Mutating a nanobody against a Haladaptatus FxLYD domain-containing protein

A lone tryptophan marks the binding site on the target, an FxLYD domain-containing protein from Haladaptatus. It lies among strands that mix hydrophobic and charged side chains, bordered by loops.

Target sequence: MNETAGDPRTANEMVAAEALAQQDANESASPLSSLELGNHQFVVKKGYKGPTVQGTASNTGNGLLTFAEVRVRVYDDTGAQIGRYLDTTGDLTAGATWRFEVILLASAKEIAKYDIALVGIPD

The binder is a nanobody of 119 residues, which starts as: EVQLVESGGGVVQPGGSLRLSCAASGSSIRFAALAWYRQAPGKQRELVALIPGSGEANSADSVKGRFTISRVNAKDTVYLQMNSLRPEDTALYYCYMQRYVRGRYVEYWGQGTLVTVSS

Structure prediction before any mutation:
């Protein structure tokens, strides 16, 4: 199997410093029982927007989440992962529902299925 | 109010490089999804590169290995480094920001900066 994508991250040392700061926030984020995934679906938006995964995430706890992140992996019809995509929000208050929209770059025709996960950082 | 202003477009020979910049004003880019789109004459606008508020940047297959999106939150600026340019990369390039605000996403677009690749 030939890997078609290069690794653009190895070429950007300046960008790496900011990416590390973002990765540190991501590495501190974990699944939380108080962060509940609602309905979600694959939606191809008309025109230039293209494929997305849309859904809801609710903070059912009694405290603030300073960070919340939806992680989506997409797969082709052979089961090979063809992409990984994220959406984030800050300051998801107790009882609030986040209506997320994860923008995907992979062709809608190539996407056969997806996985989804939520992580967050409590205050 | 919120504005996105692109710069860095121009005329370049095949195989050359350009770096596009997009400065945001009136809003922080923190946590926002940022992207570059392009539109060539007679074609639909297409997503070229995407960087979420957290995590890894992604580039479209047609430019992967050649174009890299990056962001500097402290400057409220997003960049597109374009290497190994080809005539088919000729297009108007648009900066895009999507933020989650009060229960919904709000979209912002720049005016576009023209990139012409010709020998």
């Amino acid at each position: 199997m030939n890997e078609t994508a290069g690794d653009p991250r190895t070429a950007n040392e300046m960008v790496a410093a900011e990416a590390l700061a973002q990765q540190d926030a991501n590495e501190s984020a974990s699944p939380l029982s108080s962060l509940e995934l609602g309905n979600h679906q694959f939606v191809v938006k008309k025109g230039y927007k293209g494929p997305t995964v849309q859904g809801t995430a609710s903070n059912t706890g009694n405290g603030l989440l300073t960070f919340a992140e939806v992680r989506v992996r997409v797969y082709d019809d052979t089961g090979a992962q063809i992409g990984r995509y994220l959406d984030t929000t800050g300051d998801l208050t107790a009882g609030a529902t986040w209506r997320f929209e994860v923008i995907l770059l992979a062709s809608a025709k190539e996407i056969a299925k997806y996985d989804i996960a939520l992580v967050g950082i409590p205050d | 109010e919120v504005q996105l202003v692109e710069s860095g477009g121009g005329v370049v020979q095949p195989g050359g490089s350009l770096r596009l910049s997009c400065a945001a004003s009136g809003s922080s880019i923190r946590f926002a999804a940022l992207a570059w789109y392009r539109q060539a004459p007679g074609k639909q606008r297409e997503l070229v590169a995407l960087i979420p508020g957290s995590g890894e940047a992604n580039s479209a297959d047609s430019v992967k290995g050649r174009f890299t999106i990056s962001r500097v939150n402290a400057k409220d600026t997003v960049y597109l480094q374009m290497n190994s340019l080809r005539p088919e990369d000729t297009a108007l390039y648009y900066c895009y920001m999507q933020r989650y605000v009060r229960g919904r996403y709000v979209e912002y677009w720049g005016q576009g900066t023209l990139v012409t690749v010709s020998s």

Numbering runs sequentially along each chain and follows no antibody scheme. All structures and binding outcomes here come from computer models, and none is measured.

At the start, the binder's variable loops (CDR1, CDR2 and CDR3) lie across the target's strands, while its framework meets target loop residues Y48 and L105. Each round makes a mutation in the parent, the best binder so far, and compares the two.

Round 1. What does P52W do to the binder's predicted affinity for the target? Result: It lowers it sharply. In the parent, this CDR2 proline rests against target L86. With tryptophan there, the binder cannot be placed reliably on the target, so there are no new contacts to read. The large ring probably does not fit. The parent keeps P52.

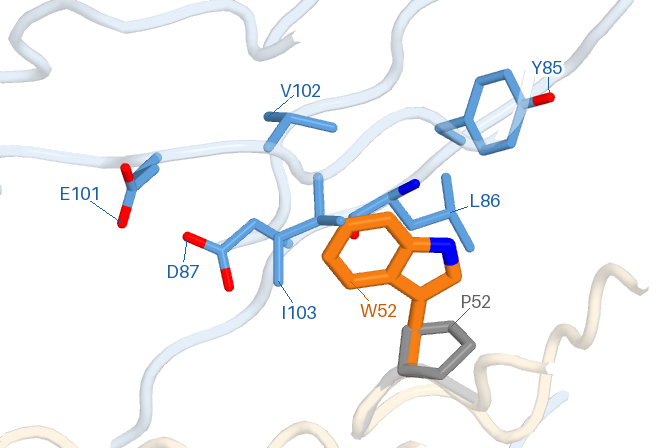
P52W laid onto the parent's pose near target Y85, L86 and I103, with the old side chain gray, the new one orange and target residues blue. Only one of the repeated predictions is pictured each time, with dashes for its possible hydrogen bonds; only those that persist from model to model count as bonds in the text.

Round 2. Is A33T expected to improve or spoil binding? Result: It is expected to improve it. The CDR1 alanine has no lasting contact with the target, whereas threonine just reaches target D87 and I103. Its hydroxyl and methyl groups may suit a spot between an acid and a hydrophobic residue, though such light contacts explain little. A33T is carried forward.

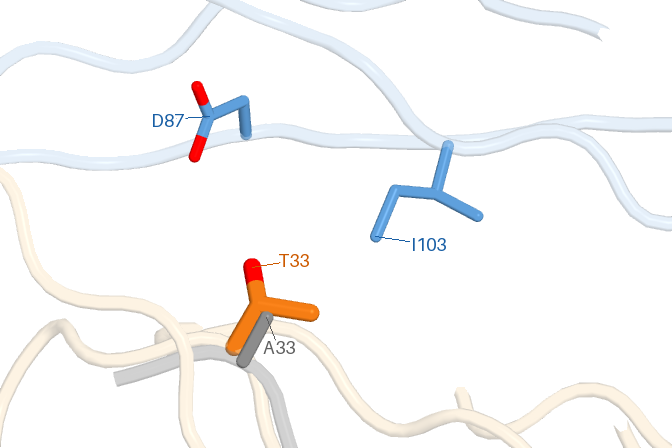
A33T beside target D87 and I103.

Round 3. Does F31S make this a weaker binder in the model? Result: Yes, a much weaker one. The CDR1 phenylalanine lies against target F67, T89 and G90, with a backbone hydrogen bond to T88. Serine keeps that bond but loses the packing, which suggests that side-chain coverage of this patch matters. F31 stays.

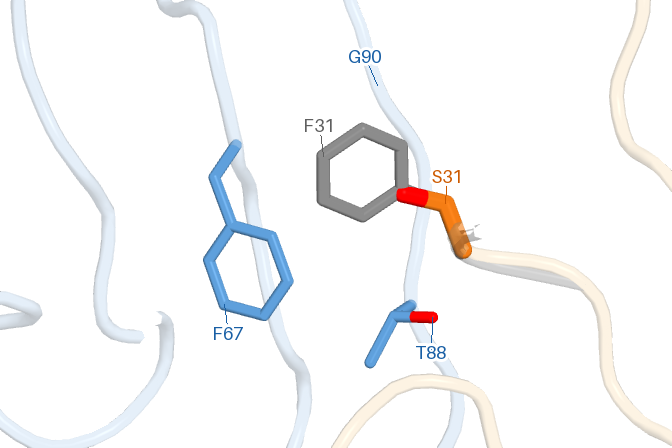
F31S near target F67, T88 and G90, with the parent laid onto the new pose.

Round 4. Does F31M weaken the predicted interaction? Result: Yes, it weakens it. Methionine still meets target F67 but gives up T89, G90 and the backbone bond to T88. Binder Y100 also loses a hydrogen bond to the backbone of target T97. A flexible chain may seat CDR1 less firmly than a ring does, and the parent is unchanged.

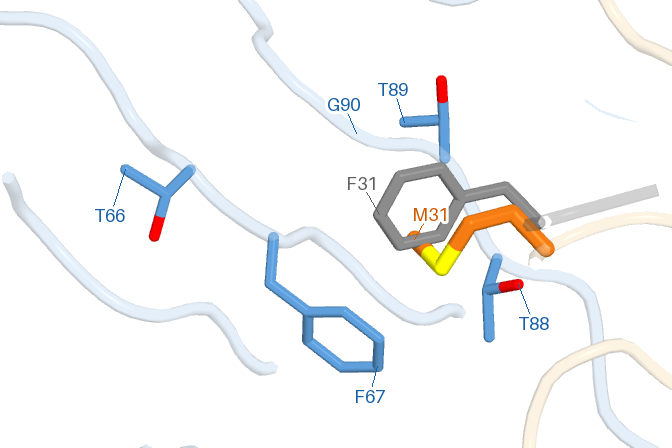
F31M with target F67, T88, T89 and G90.

Round 5. Assume P52S is introduced. Is binding predicted to drop? Result: No, it is predicted to rise. Serine touches target L86 as proline does, and binder E56 now joins it there. Meanwhile binder S54 leaves target F67, and binder Y96 loses its hydrogen bond to target K49. Without the rigid proline, CDR2 may settle more comfortably. The parent becomes A33T+P52S.

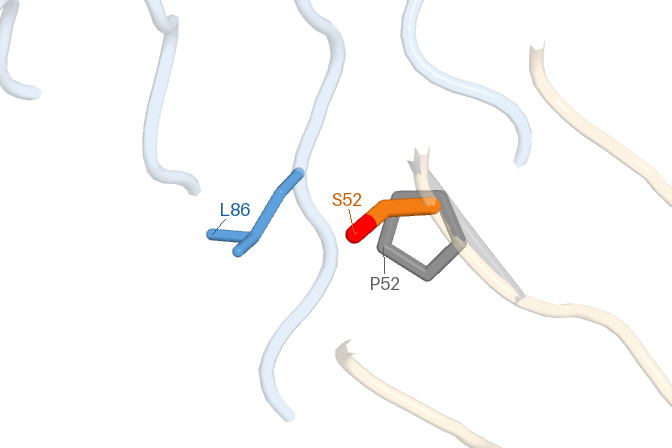
P52S beside target L86, with the earlier parent laid onto the new pose.

Round 6. What does S52R do to the computed affinity? Result: It lowers it greatly. Serine fits against target L86, but the arginine variant has no dependable modelled position. Arginine and tryptophan differ in chemistry and share bulk, so lack of room is the likeliest reading of both results. S52 stays.

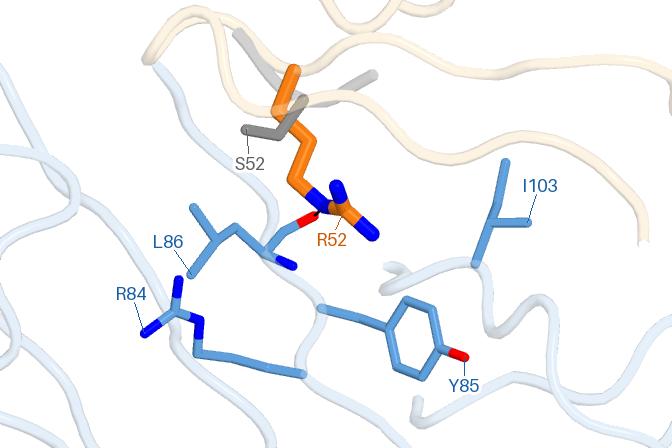
S52R with target R84, Y85, L86 and I103.

Round 7. Does Q98L tend to improve or spoil modelled binding? Result: It seems to do neither. The CDR3 glutamine makes a hydrogen bond to target K49, while leucine leans on target I103 instead. A polar contact is apparently traded for a hydrophobic one of similar worth, and the mutation is not kept.

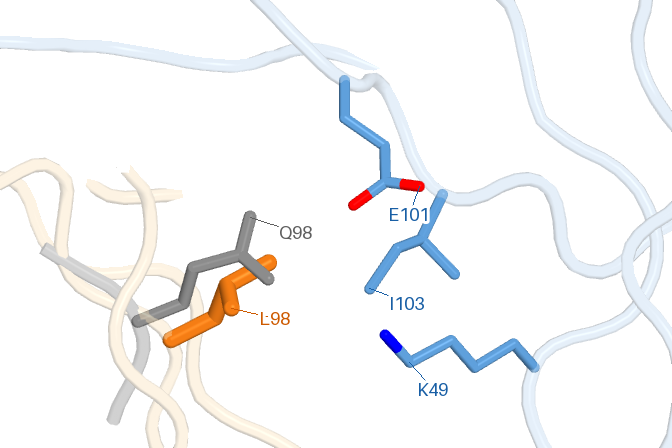
Q98L among target K49, E101 and I103.

Round 8. Is the binder predicted to be weaker with F31L? Result: Not weaker, just about equivalent. Leucine loses target T89 and G90 but holds both F67 and the backbone bond to T88, a combination that neither serine nor methionine manages. Binder T33 also gains a hydrogen bond to target D87, which may offset the lost packing. The parent retains F31.

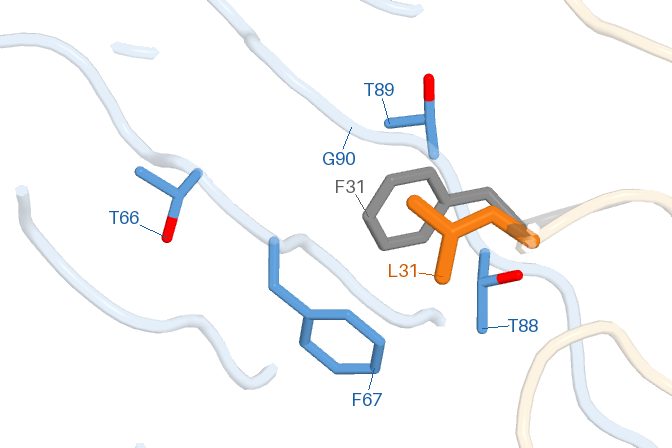
F31L with target F67, T88, T89 and G90.

Round 9. Does N58I weaken the modelled interaction? Result: Yes, severely. The CDR2 asparagine rests on target Y85 and hydrogen-bonds to the backbone of R84. Isoleucine keeps Y85 and adds target L105, but its side chain cannot form that bond. Binder Y105 also loses its hydrogen bond to target W98. The added hydrophobic contact seems a poor substitute for these polar links, and N58 stays.

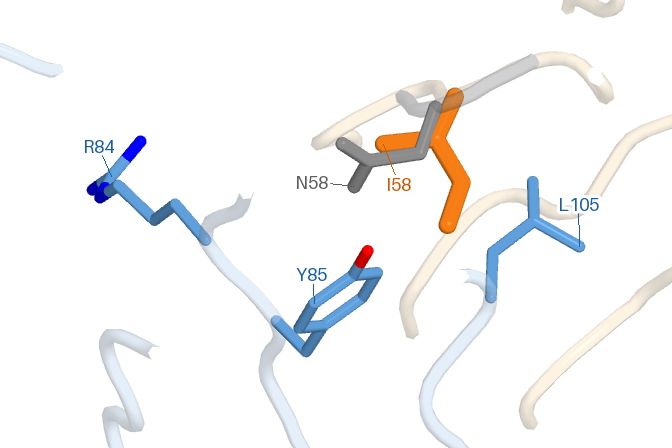
N58I beside target R84, Y85 and L105.

Round 10. Suppose Y100N is introduced. Is binding predicted to drop? Result: No, it is predicted to stay level. The CDR3 tyrosine lies on target W98 and R99 and hydrogen-bonds to the R99 backbone. Asparagine keeps W98 and turns to target T89 for packing and a hydrogen bond. The binder shifts, bringing its L50 to target L105, its Y96 to target I103 and its Q98 to the backbone of target E101, while its Y105 loses hydrogen bonds to target D87 and W98. Gains and losses appear to cancel, and Y100 stays.

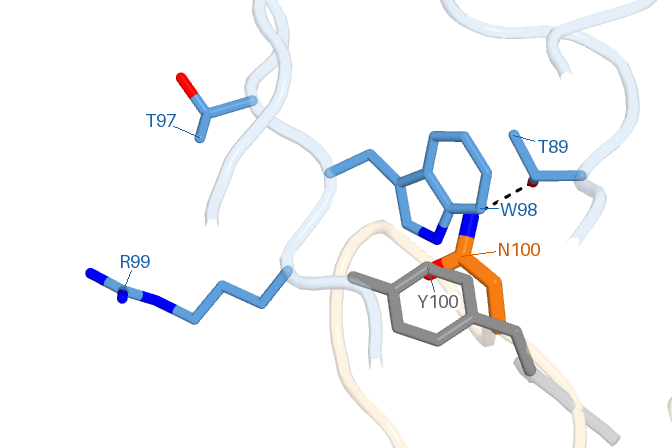
Y100N with target T89, W98 and R99.

Round 11. What does E107Y do to the predicted affinity? Result: Nothing meaningful. The CDR3 glutamate has a hydrogen bond to target Y48 and a salt bridge with K49, whereas tyrosine only grazes target K49 and E101. The glutamate's bonds seem to add little, perhaps because water competes for them. The parent is unchanged.

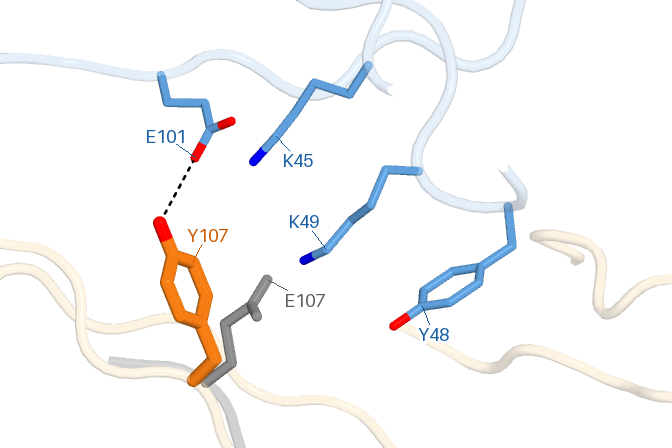
E107Y near target Y48, K49 and E101.

Round 12. Is Q98R expected to improve or spoil binding? Result: It is expected to improve it. In place of glutamine's hydrogen bond to target K49, arginine forms salt bridges with target D87 and E101, bonds to the E101 backbone and lies along I103. Target D87 also gains a hydrogen bond from binder T33 and packing from binder Y105. Binder Y100 stops packing against target R99, and binder E107 loses its salt bridge to target K49. Since leucine reaches I103 without benefit, the charged tip probably makes the difference. The parent becomes A33T+P52S+Q98R.

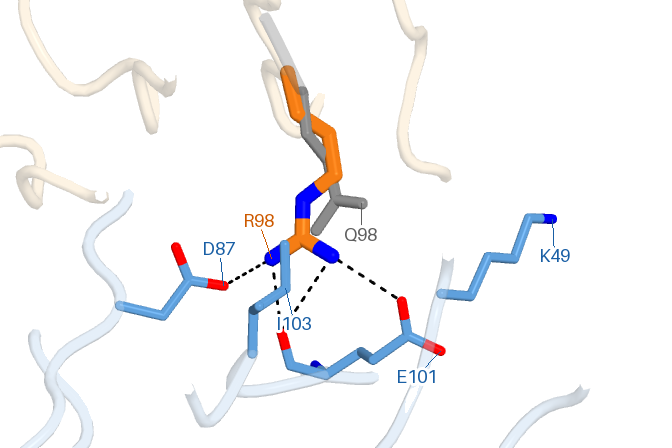
Q98R among target K49, D87, E101 and I103.

Round 13. Does T33L make this a weaker binder in the model? Result: No, a comparable one. Threonine's hydrogen bond to target D87 gives way to leucine's packing against target I103. Binder Y100 gains contact with target T89 and binder E107 bonds to target Y48, but binder R98 nears the likewise positive target K49. Position 33 seems able to use either its polar or its hydrophobic neighbour. T33 stays.

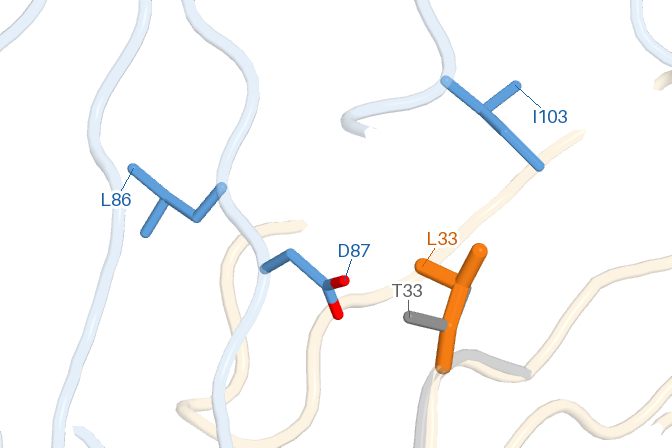
T33L near target L86, D87 and I103, with the parent laid onto the new pose.

Round 14. Does F31Y weaken the predicted interaction? Result: No, it is essentially unaffected. Tyrosine reproduces phenylalanine's contacts with target F67, T89 and G90, along with the backbone bond to T88. The ring appears to do the work, and the added hydroxyl finds no partner. The parent keeps F31.

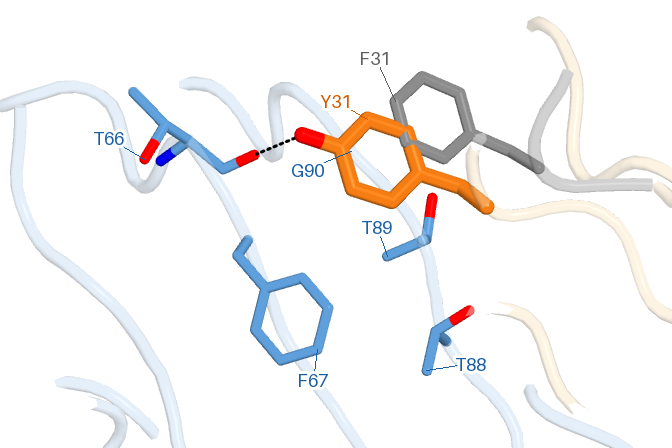
F31Y with target F67, T88, T89 and G90.

Round 15. Assume E107F is introduced. Is binding predicted to drop? Result: No, it is predicted to hold steady. In this parent the glutamate only brushes target Y48 and K49, so there is little to lose. Phenylalanine makes no persistent contact, and a new one between binder Y100 and target T89 brings no evident benefit. E107 stays.

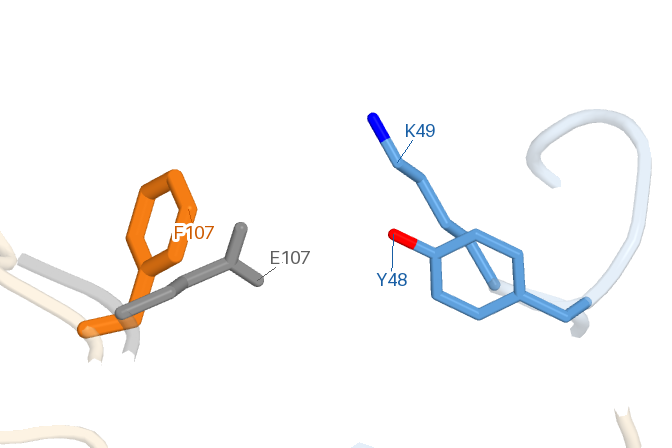
E107F near target Y48 and K49.

Round 16. What does Y96F do to the computed affinity? Result: It leaves it about the same. With or without its hydroxyl, this CDR3 ring only skims target I103. Its hydrogen bond to target K49 is already gone as of round 5, which may be why the hydroxyl is dispensable. The mutation is not kept.

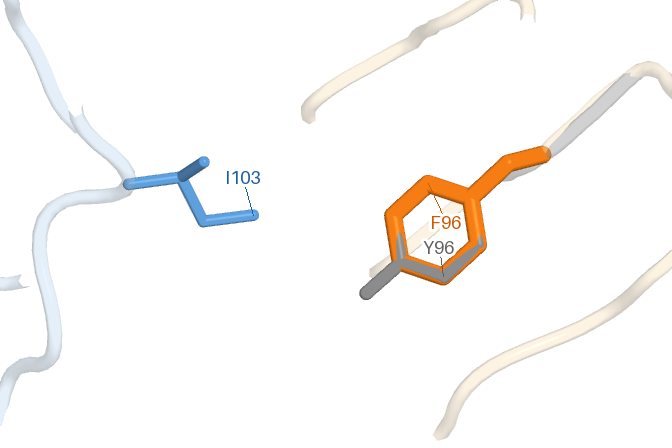
Y96F beside target I103, with the parent laid onto the new pose.

Round 17. Does G55N tend to improve or spoil predicted binding? Result: It appears to do neither. This CDR2 position makes no consistent contact with the target as either glycine or asparagine, so the added amide presumably has nothing to hold. G55 stays.

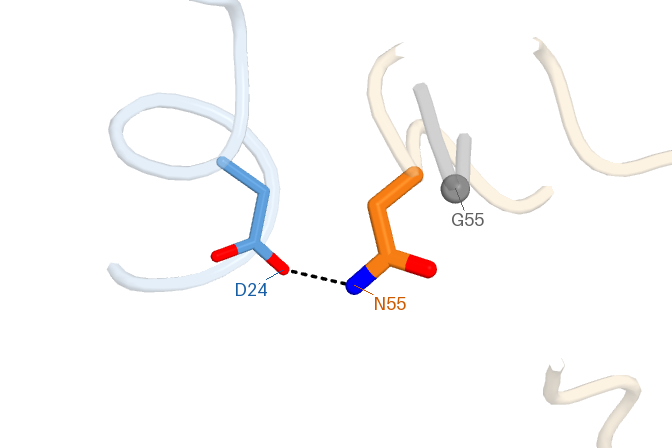
G55N with target D24.

Round 18. Is the binder predicted to be weaker with Y100R? Result: Not weaker, just similar. Arginine lies against target W98 as tyrosine does, and exchanges the hydrogen bond to the target R99 backbone for one to T89. Every residue tried here touches W98 and finds a nearby polar partner, which may explain the tolerance. Y100 stays.

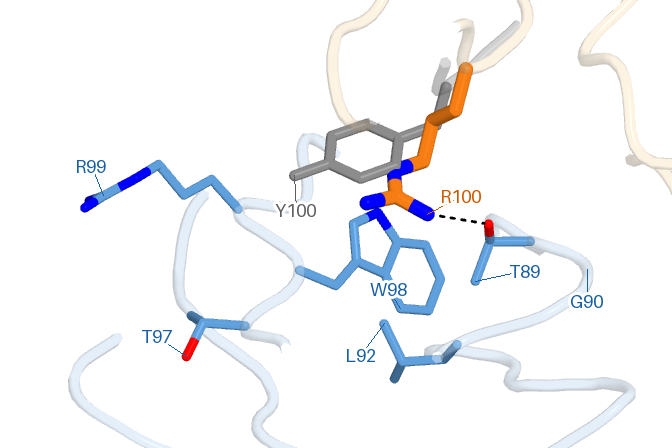
Y100R with target T89, W98 and R99.

The best design overall is A33T+P52S+Q98R. It is predicted to bind far better than the starting nanobody, and its interface is modelled with confidence.

Final sequence: EVQLVESGGGVVQPGGSLRLSCAASGSSIRFATLAWYRQAPGKQRELVALISGSGEANSADSVKGRFTISRVNAKDTVYLQMNSLRPEDTALYYCYMRRYVRGRYVEYWGQGTLVTVSS

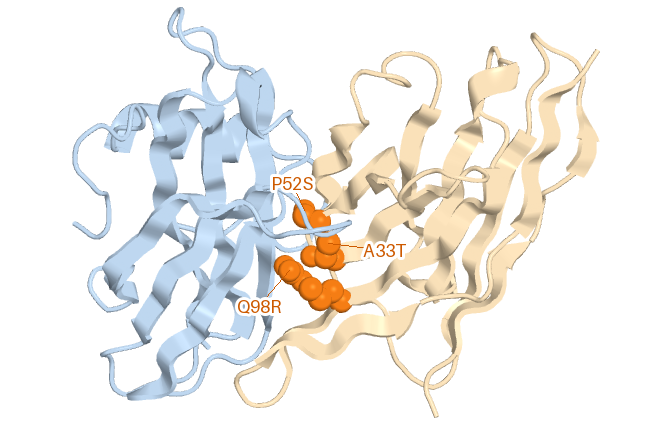
The final complex, with the target pale blue, the binder pale orange and the side chains of A33T+P52S+Q98R as orange spheres.

What does this target want from a binder? At target D87 and E101, the predictions favor a long, positive side chain, supplied by binder R98, with binder Y105 packing and hydrogen-bonding alongside it. Position 33 does better with threonine than alanine, and leucine serves about as well as threonine. Over target F67, binder position 31 favors an aromatic ring or leucine.

Along target R84 to L86, the predictions favor a small serine at binder position 52 and an asparagine at 58 that can bond to the target backbone. Binder E56 pairs with target R84, and the binder's framework residues Y37, R45 and W109 surround target Y48, though no round tests these residues. Binder positions 55, 96, 100 and 107 accept the replacements tried without predicted gain or loss.

The predictions argue against bulk at binder position 52, serine or methionine at 31, and trading the amide at 58 for hydrophobic isoleucine.